# Mutating a nanobody against an Entamoeba BRCT domain-containing protein

The target was a BRCT domain-containing protein from Entamoeba, possibly a single domain of it, and the binder was a 121-residue nanobody.

Target sequence: MNSLSSKTINQQFFNGYIISLSGFSVQEKLIMKGMIEECGGMCTDDMNSSTITFLIAKALSSEKARCALRWGVPVLNFQWLFDCLKEGRVISINKYVLNTFSY

Starting nanobody: QVQLQESGGGLVQPGGSLRLSCAASGRSISTYYLSWFRQAPGKEREFVAVAFDRGGGTFYADSVQGRFTVSRDDAKNTVYLQMNSLKPEDTAVYYCAIFRFVGTGTIEFYWGQGTQVTVSA

Backbone model:
């Protein structure tokens, strides 16, 4: 039964999502861009407060992360991307937000 | 299809090391992303590490960066996770997972059954 854990996942679950990346190496960005785009999302280097859904960042210290924070765009840990792939859907960002402080 | 069999789990003291293996059968792993996830008691399964399907690119969860190393041996059709400087919070069932994108409609994801790692004094 081990292969029954395999799952055919609807690949287009990022349709309508526009994601920017910050703080990753060139090779890491190519991998992440590929994963996002294979799932129907758009991955862009441009920061635009009216279009970007999420920023995925390695740390909050980058200029992209500072811009995202000023604009109220969520800044996420890359585990969110892999967990979405695992689930085959867009999952809640709550536990992946890098700058979240609970009350 | 593809079958994955993990091994190498066990009980180890803090600061110790383990090497997990994941043997694949049924298909070559050469076209797959090779990954490890883990699930601690009472928690959801979380990402640990991934190796790129071609070349040496890797990503690690922040909690294991610098301590864990994912690797592959395509000739043996096997994925490895070297775990050093183990901590009690690394206690979990570790799952091997491989995946690839097939056309525009499908992600193939295959999971192993998991192997228990317990880090306890």
């Amino acid at each position: 039964m081990n292969s029954l854990s395999s799952k055919t996942i609807n690949q287009q679950f990022f349709n309508g999502y526009i994601i920017s990346l910050s703080g990753f190496s060139v090779q890491e960005k190519l991998i992440m861009k590929g994963m996002i785009e294979e799932c129907g999302g758009m991955c862009t280097d441009d920061m635009n407060s009216s279009t970007i859904t999420f920023l995925i960042a390695k740390a909050l210290s980058s200029e992209k992360a500072r811009c995202a924070l000023r604009w109220g765009v969520p800044v996420l840990n890359f585990q969110w991307l892999f967990d979405c792939l695992k689930e085959g859907r867009v999952i809640s960002i709550n536990k992946y937000v890098l700058n979240t402080f609970s009350y | 299809q593809v079958q994955l069999q993990e091994s190498g789990g066990g009980l180890v003291q803090p600061g110790g090391s383990l090497r997990l293996s994941c043997a694949a059968s049924g298909r070559s792993i050469s076209t797959y992303y090779l990954s490890w996830f883990r699930q601690a008691p009472g928690k959801e399964r979380e990402f640990v590490a991934v190796a790129f399907d071609r070349g040496g690119g890797t990503f690690y969860a922040d909690s294991v960066q610098g301590r864990f190393t994912v690797s592959r041996d395509d000739a043996k059709n096997t994925v490895y996770l070297q775990m050093n400087s183990l901590k009690p919070e690394d206690t979990a069932v570790y799952y091997c997972a491989i995946f690839r994108f097939v056309g525009t409609g499908t992600i193939e994801f295959y999971w192993g059954q998991g192997t228990q790692v317990t880090v306890s004094a």

Residues are numbered sequentially along each chain, not by an antibody scheme. All structures, and all judgments of whether binding rose, fell or held, were computed rather than measured.

The starting nanobody used both loops and framework. Its F47, V50 and F59 gathered around target F82, while Y33, F99 and F101 lay against target M35, and F37, F109 and W111 against target K86. CDR3 also ran along the target's N-terminal loop from S6 to Q12. Each mutant was built on, and compared with, the best design so far, called the parent.

## 1. G57T, T104G, T106I

In CDR2, G57 only grazed target Q27. In CDR3, T104 and T106 had backbone-mediated hydrogen bonds to target Q12 and Q11 respectively, and T106 also lay against target T8. Our model estimated that the three mutations greatly boosted binding, and this mutant became the parent.

T57 reached target I31, I106 rested on target T8 and N10, and G104 brushed target N10. The old hydrogen bonds at both CDR3 positions were gone. The framework contacts also shifted: R45 engaged target K86, while E44 lost its salt bridge to target K95. The nanobody may have settled into a better fit, but no single mutation could be credited.

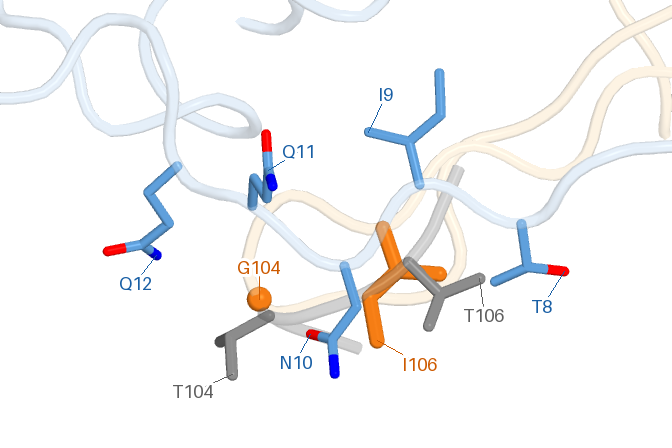
T106I and T104G near target T8 to Q12, with old side chains in gray, new ones in orange and target residues in blue. In every panel, a dashed line is a polar contact in that particular model; the text counts only contacts that most of the models share.

## 2. F59M

F59 in CDR2 sat against target E28, M32, F78 and F82, a largely hydrophobic patch. The binder bearing F59M was predicted to engage the target more tightly than the parent did, and the mutation was carried forward.

M59 kept those neighbours and also reached target F24, while binder F99 gained contact with target F82. Methionine is hydrophobic but flexible, so it probably followed the shape of this patch better than a rigid ring.

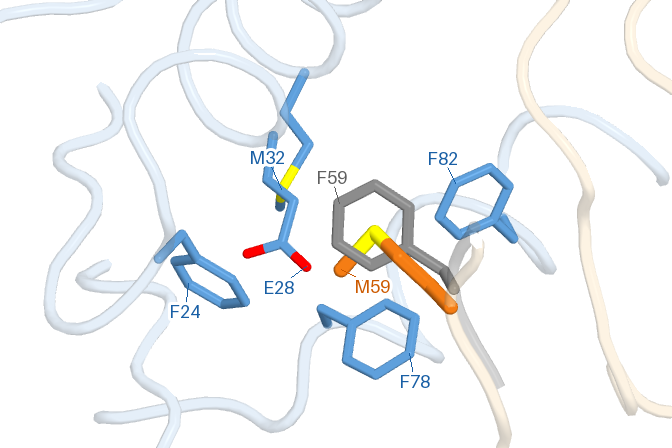
F59M among target F24, E28, M32, F78 and F82.

## 3. I106H

In the current parent, I106 of CDR3 made only glancing contact with target T8 and I9. After I106H, the binder was expected to hold on about as tightly as before, so the parent stayed.

H106 lay against target T8. A more polar ring served as well as the aliphatic chain, suggesting that this position was not tightly enclosed.

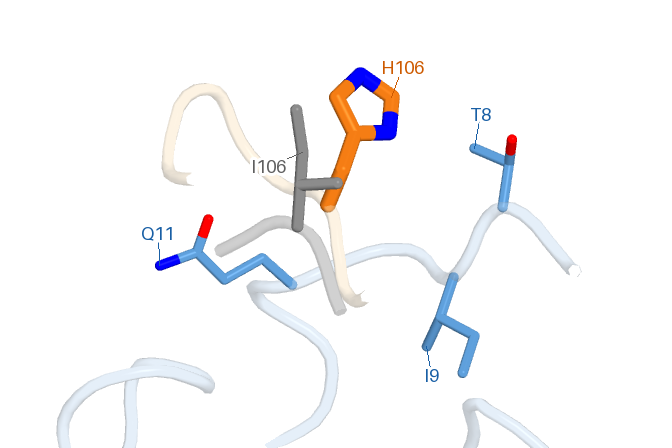
I106H beside target T8, I9 and Q11.

## 4. I107T

I107 in CDR3 lightly touched target K7, T8, F13, C39 and L85. Against the parent, I107T came out equivalent in predicted binding and was not kept.

T107 formed a backbone-to-backbone hydrogen bond with target I9. That bond may have merely offset the smaller hydrophobic surface of threonine.

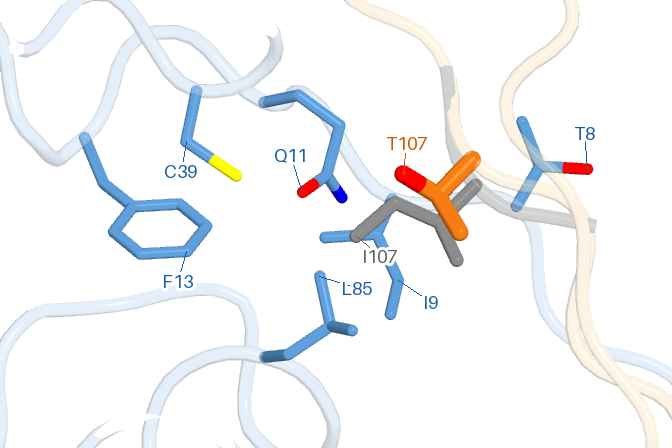
I107T with target T8, I9, Q11, F13, C39 and L85.

## 5. V50P, F52G, F109H

In CDR2, V50 rested on target F82, and F52 on target I31 and F82. F109 in CDR3 lay against target L85 and K86, its backbone hydrogen-bonded to that of target S6. Our model estimated that these mutations sharply diminished binding, and they were dropped.

P50 still met target F82, but G52 had no stable contact, and binder F99 lost target M35 and F82. H109 touched target K7 and K86 and hydrogen-bonded to the backbones of S5 and L85. Binder T57 and T58 gained hydrogen bonds to target E28. These polar gains apparently could not replace the hydrophobic packing, though proline may also have strained the strand.

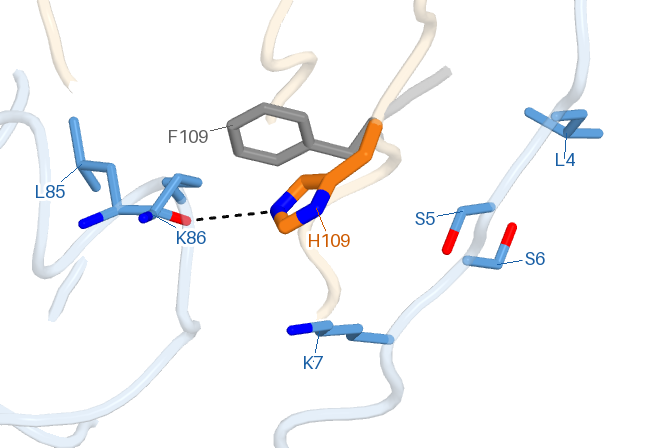
F109H with target L4 to K7, L85 and K86.

## 6. Y33F, F109P, Y110I

Y33 in CDR1 covered target I31 and M35. F109 lay on target L85 and K86, and Y110 on target S6, and both bonded to the backbone of the target's N-terminal loop. The binder bearing these mutations was predicted to engage less tightly than the parent, which was retained.

F33 kept only target M35, P109 barely reached its old partners, and I110 had no lasting contact. Proline lacks an amide hydrogen and restricts the backbone, so it may have disrupted pairing with the loop, but its effect was not isolated.

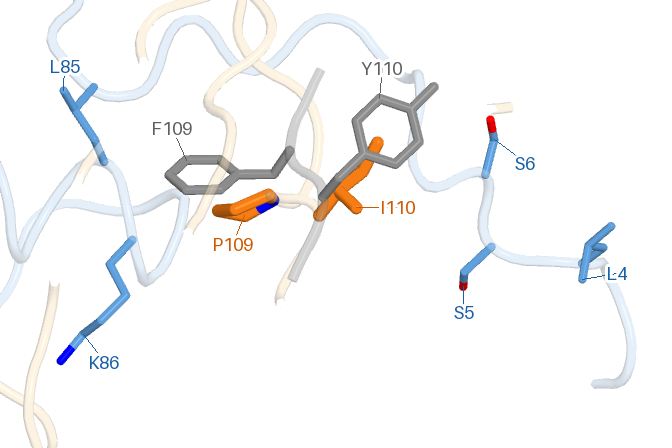
F109P and Y110I near target L4, S5, S6, L85 and K86.

## 7. F99Y, G103N, F109L

All three positions were in CDR3. F99 contacted target M35 and F82, G103 skimmed target E38, and F109 lay on target L85 and K86. After these mutations, the modelled binder held on more loosely than the parent and was set aside.

Y99 kept target M35 but lost F82, and N103 found no steady partner. L109 only brushed the target and lacked the backbone bond to S6. Either a hydroxyl in hydrophobic surroundings at 99 or the missing ring at 109 could have been responsible.

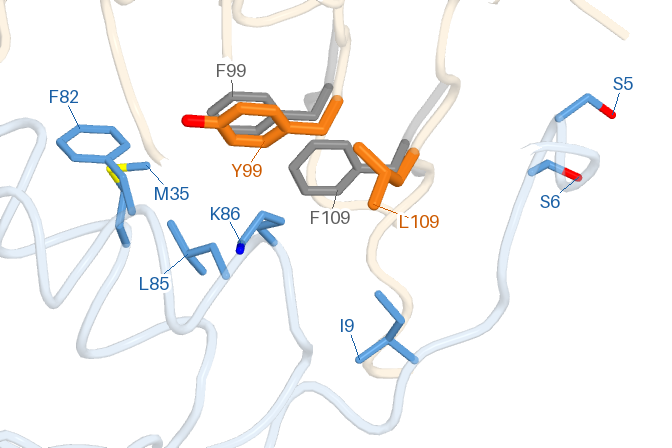
F109L and F99Y with target S5, S6, I9, M35, F82, L85 and K86.

## 8. G104S

G104 in CDR3 scarcely touched target Q11. Compared with the parent, G104S gave equivalent computed binding and was not adopted.

S104 made no persistent contact. This part of the loop probably had room for a small side chain but offered it nothing to grip.

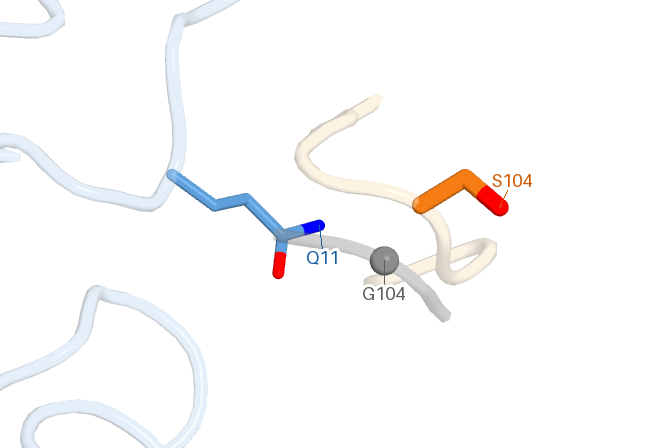
G104S near target Q11.

## 9. G103W

G103 in CDR3 had only a faint contact with target E38. Our model estimated that G103W left binding essentially unchanged, and the parent remained.

Despite its size, W103 had no stable target contact and presumably pointed toward solvent. Nearby, binder F99 gained target L85 while binder Y33 lost target I31, with no apparent net effect.

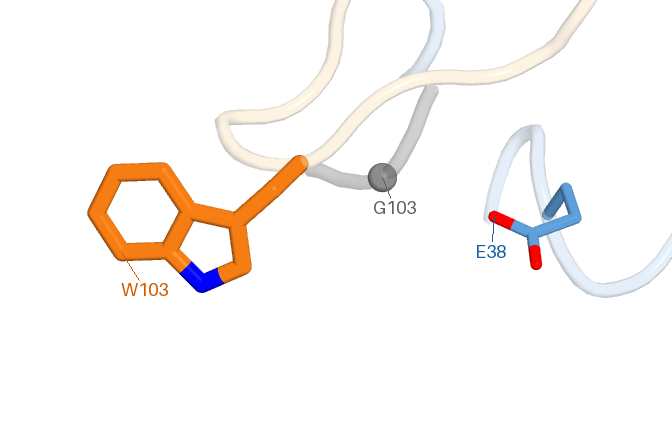
G103W near target E38.

## 10. T57V, I107E, F109H

T57 in this parent grazed target Q27 and E28. I107 lightly touched a patch including target F13, C39 and L85, and F109 rested on target L85 and K86. The binder bearing these mutations was predicted to engage far less tightly than the parent and was discarded.

The complex could not be modelled with confidence, so contacts offered no explanation. Position 107 had tolerated neutral threonine, but a charge beside hydrophobic residues may have cost more, as may the loss of F109.

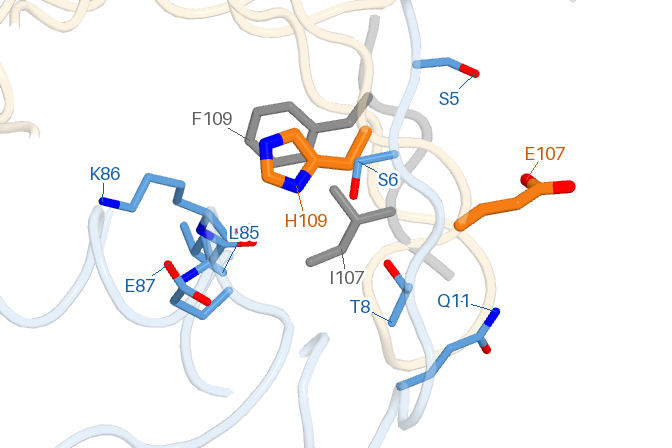
F109H and I107E with target S5, S6, T8, Q11, L85, K86 and E87.

## 11. Y33R

The ring of Y33 in CDR1 lay across target I31 and M35. After Y33R, the binder was expected to hold on far more loosely than the parent, and the mutation was rejected.

R33 made no steady contact, and binder F99 lost target M35 and F82, although binder F101 gained target C39. This single mutation showed how sensitive position 33 was. A charged, flexible chain was probably a poor cover for the hydrophobic helix face, and the tyrosine may also have helped hold F99 in place.

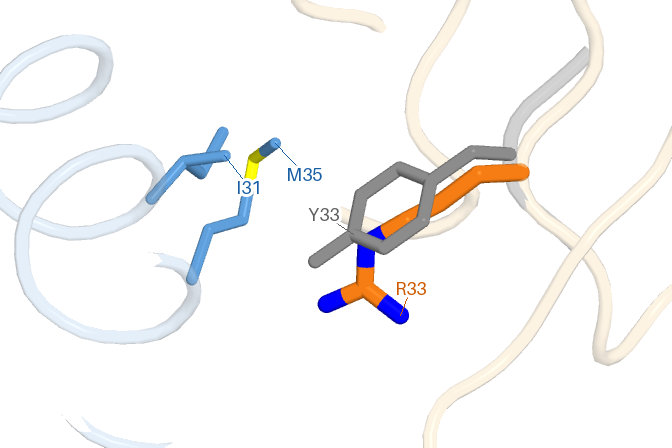
Y33R beside target I31 and M35.

## 12. I106L

I106 sat at the margin of target T8 and I9. Relative to the parent, I106L was predicted to be equivalent, so isoleucine stayed.

L106 rested on target T8, as histidine had. Three different shapes fared alike here, consistent with a permissive position at the rim.

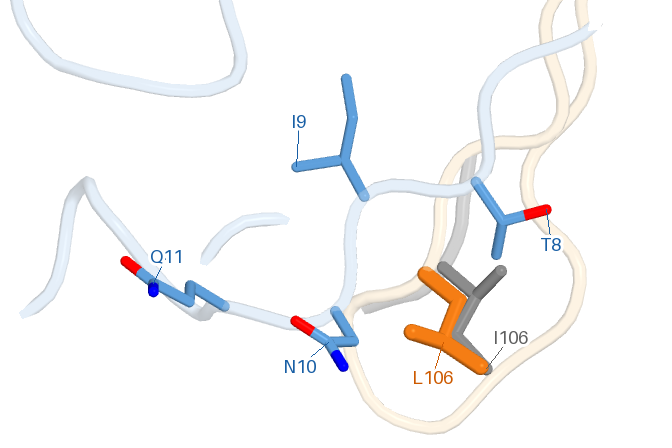
I106L beside target T8 to Q11.

## 13. Y33P, T58R, G103R

Y33 covered target I31 and M35, while T58 in CDR2 and G103 in CDR3 brushed target E28 and E38 respectively. Our model estimated that the combination diminished binding, and it was not carried forward.

P33 had no stable contact, and binder M59 lost target M32. Neither arginine formed a salt bridge: R58 still only skimmed target E28, and R103 found no regular partner. Loss of the tyrosine was a plausible cause, given mutant 11, though it was not isolated here.

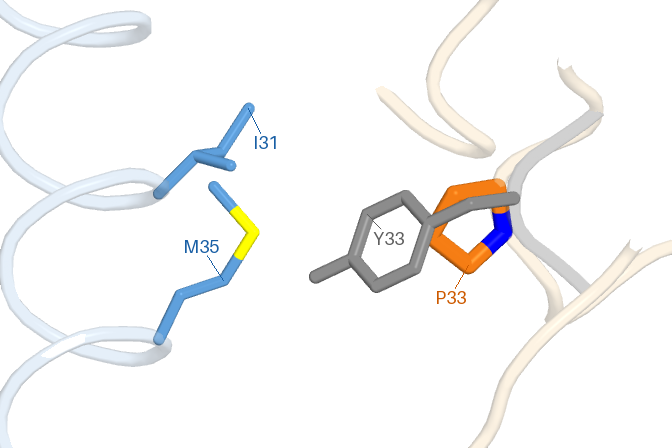
Y33P beside target I31 and M35.

## 14. F52L, M59F, F109E

F52 contacted target I31 and F82, M59 occupied the patch of target F24, E28, M32, F78 and F82, and F109 lay on target L85 and K86. The binder bearing these mutations was computed to engage far less tightly than the parent, which stood.

No reliable binding arrangement emerged. M59F undid the gain of mutant 2, and glutamate at 109 removed hydrophobic surface, even if it could in principle pair with target K86. The contribution of F52L could not be separated from these.

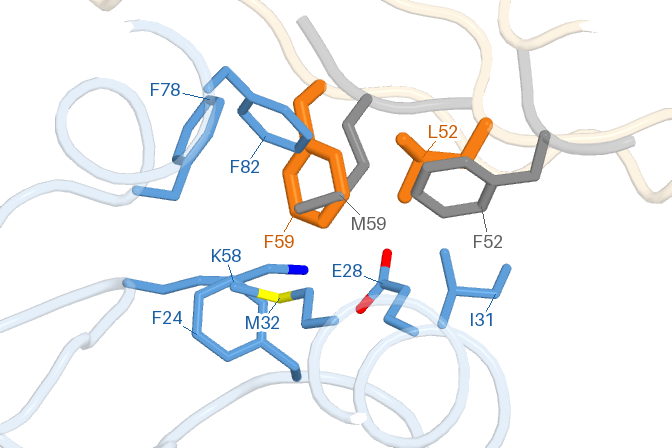
M59F and F52L with target F24, E28, I31, M32, K58, F78 and F82.

## 15. F52M

F52 in CDR2 bridged target I31 and F82. After F52M, the binder was predicted to hold on more tightly than the parent, and this mutant took its place.

M52 kept both contacts. Next door, binder D53 gained a hydrogen bond to target Q27 and contact with I31, and binder T57 settled against target Q27. The slimmer, flexible side chain probably let CDR2 approach the helix more closely.

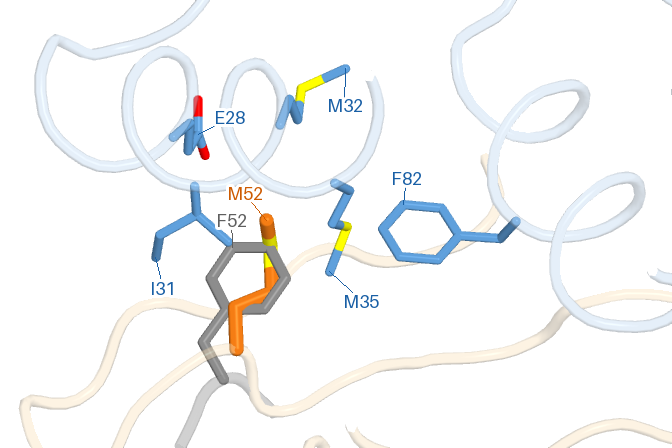
F52M with target E28, I31, M32, M35 and F82.

## 16. Y33R, F109I, Y110D

In the new parent, Y33 lay on target I31 and M35, F109 on target L85 and K86, and Y110 on target S5. Against that parent, this mutant was far worse in predicted binding and was dropped.

Its placement on the target was too uncertain to yield contacts. Y33R alone had been very costly in the previous parent and may have sufficed, leaving the effects of the CDR3 mutations unresolved.

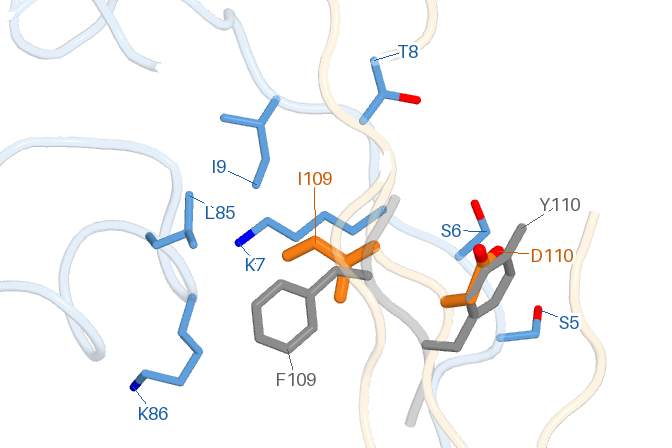
F109I and Y110D with target S5 to I9, L85 and K86.

## The final design and what the target wants

The best design was mutant 15, carrying F52M, G57T, F59M, T104G and T106I. It was predicted to bind far better than the start, with a confidently modelled interface.

Final nanobody: QVQLQESGGGLVQPGGSLRLSCAASGRSISTYYLSWFRQAPGKEREFVAVAMDRGGTTMYADSVQGRFTVSRDDAKNTVYLQMNSLKPEDTAVYYCAIFRFVGGGIIEFYWGQGTQVTVSA

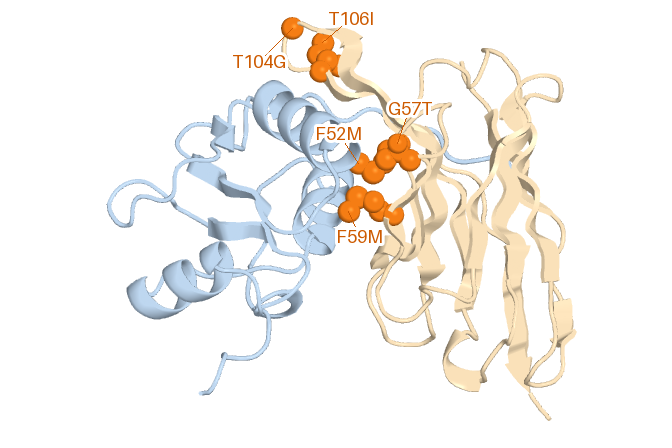
The final complex, with the target in pale blue, the binder in pale orange and side chains that differ from the start as orange spheres.

The predictions favored close hydrophobic coverage of target I31, M32, M35, F78, F82 and L85. Methionine was preferred to phenylalanine at binder positions 52 and 59, both of which met target F82 alongside F47 and V50. At the edge, binder D53 and D62 supplied hydrogen bonds to target Q27 and N77.

Elsewhere, the predictions favored keeping the binder's aromatic residues: Y33 on target I31 and M35, F99 and F101 across target M35 and L85, and F109 with F37 and W111 around target K86. The evidence was most direct for Y33. Every mutant that replaced F109 lost predicted binding, but each carried other mutations too.

Binder positions 103, 104, 106 and 107 tolerated the single substitutions tried without benefiting from them. The predictions argued against arginine at 33 and, less directly, against charges, prolines or glycines in place of the side chains covering the hydrophobic face. Extra hydrogen bonds did not appear to make up for losing that cover.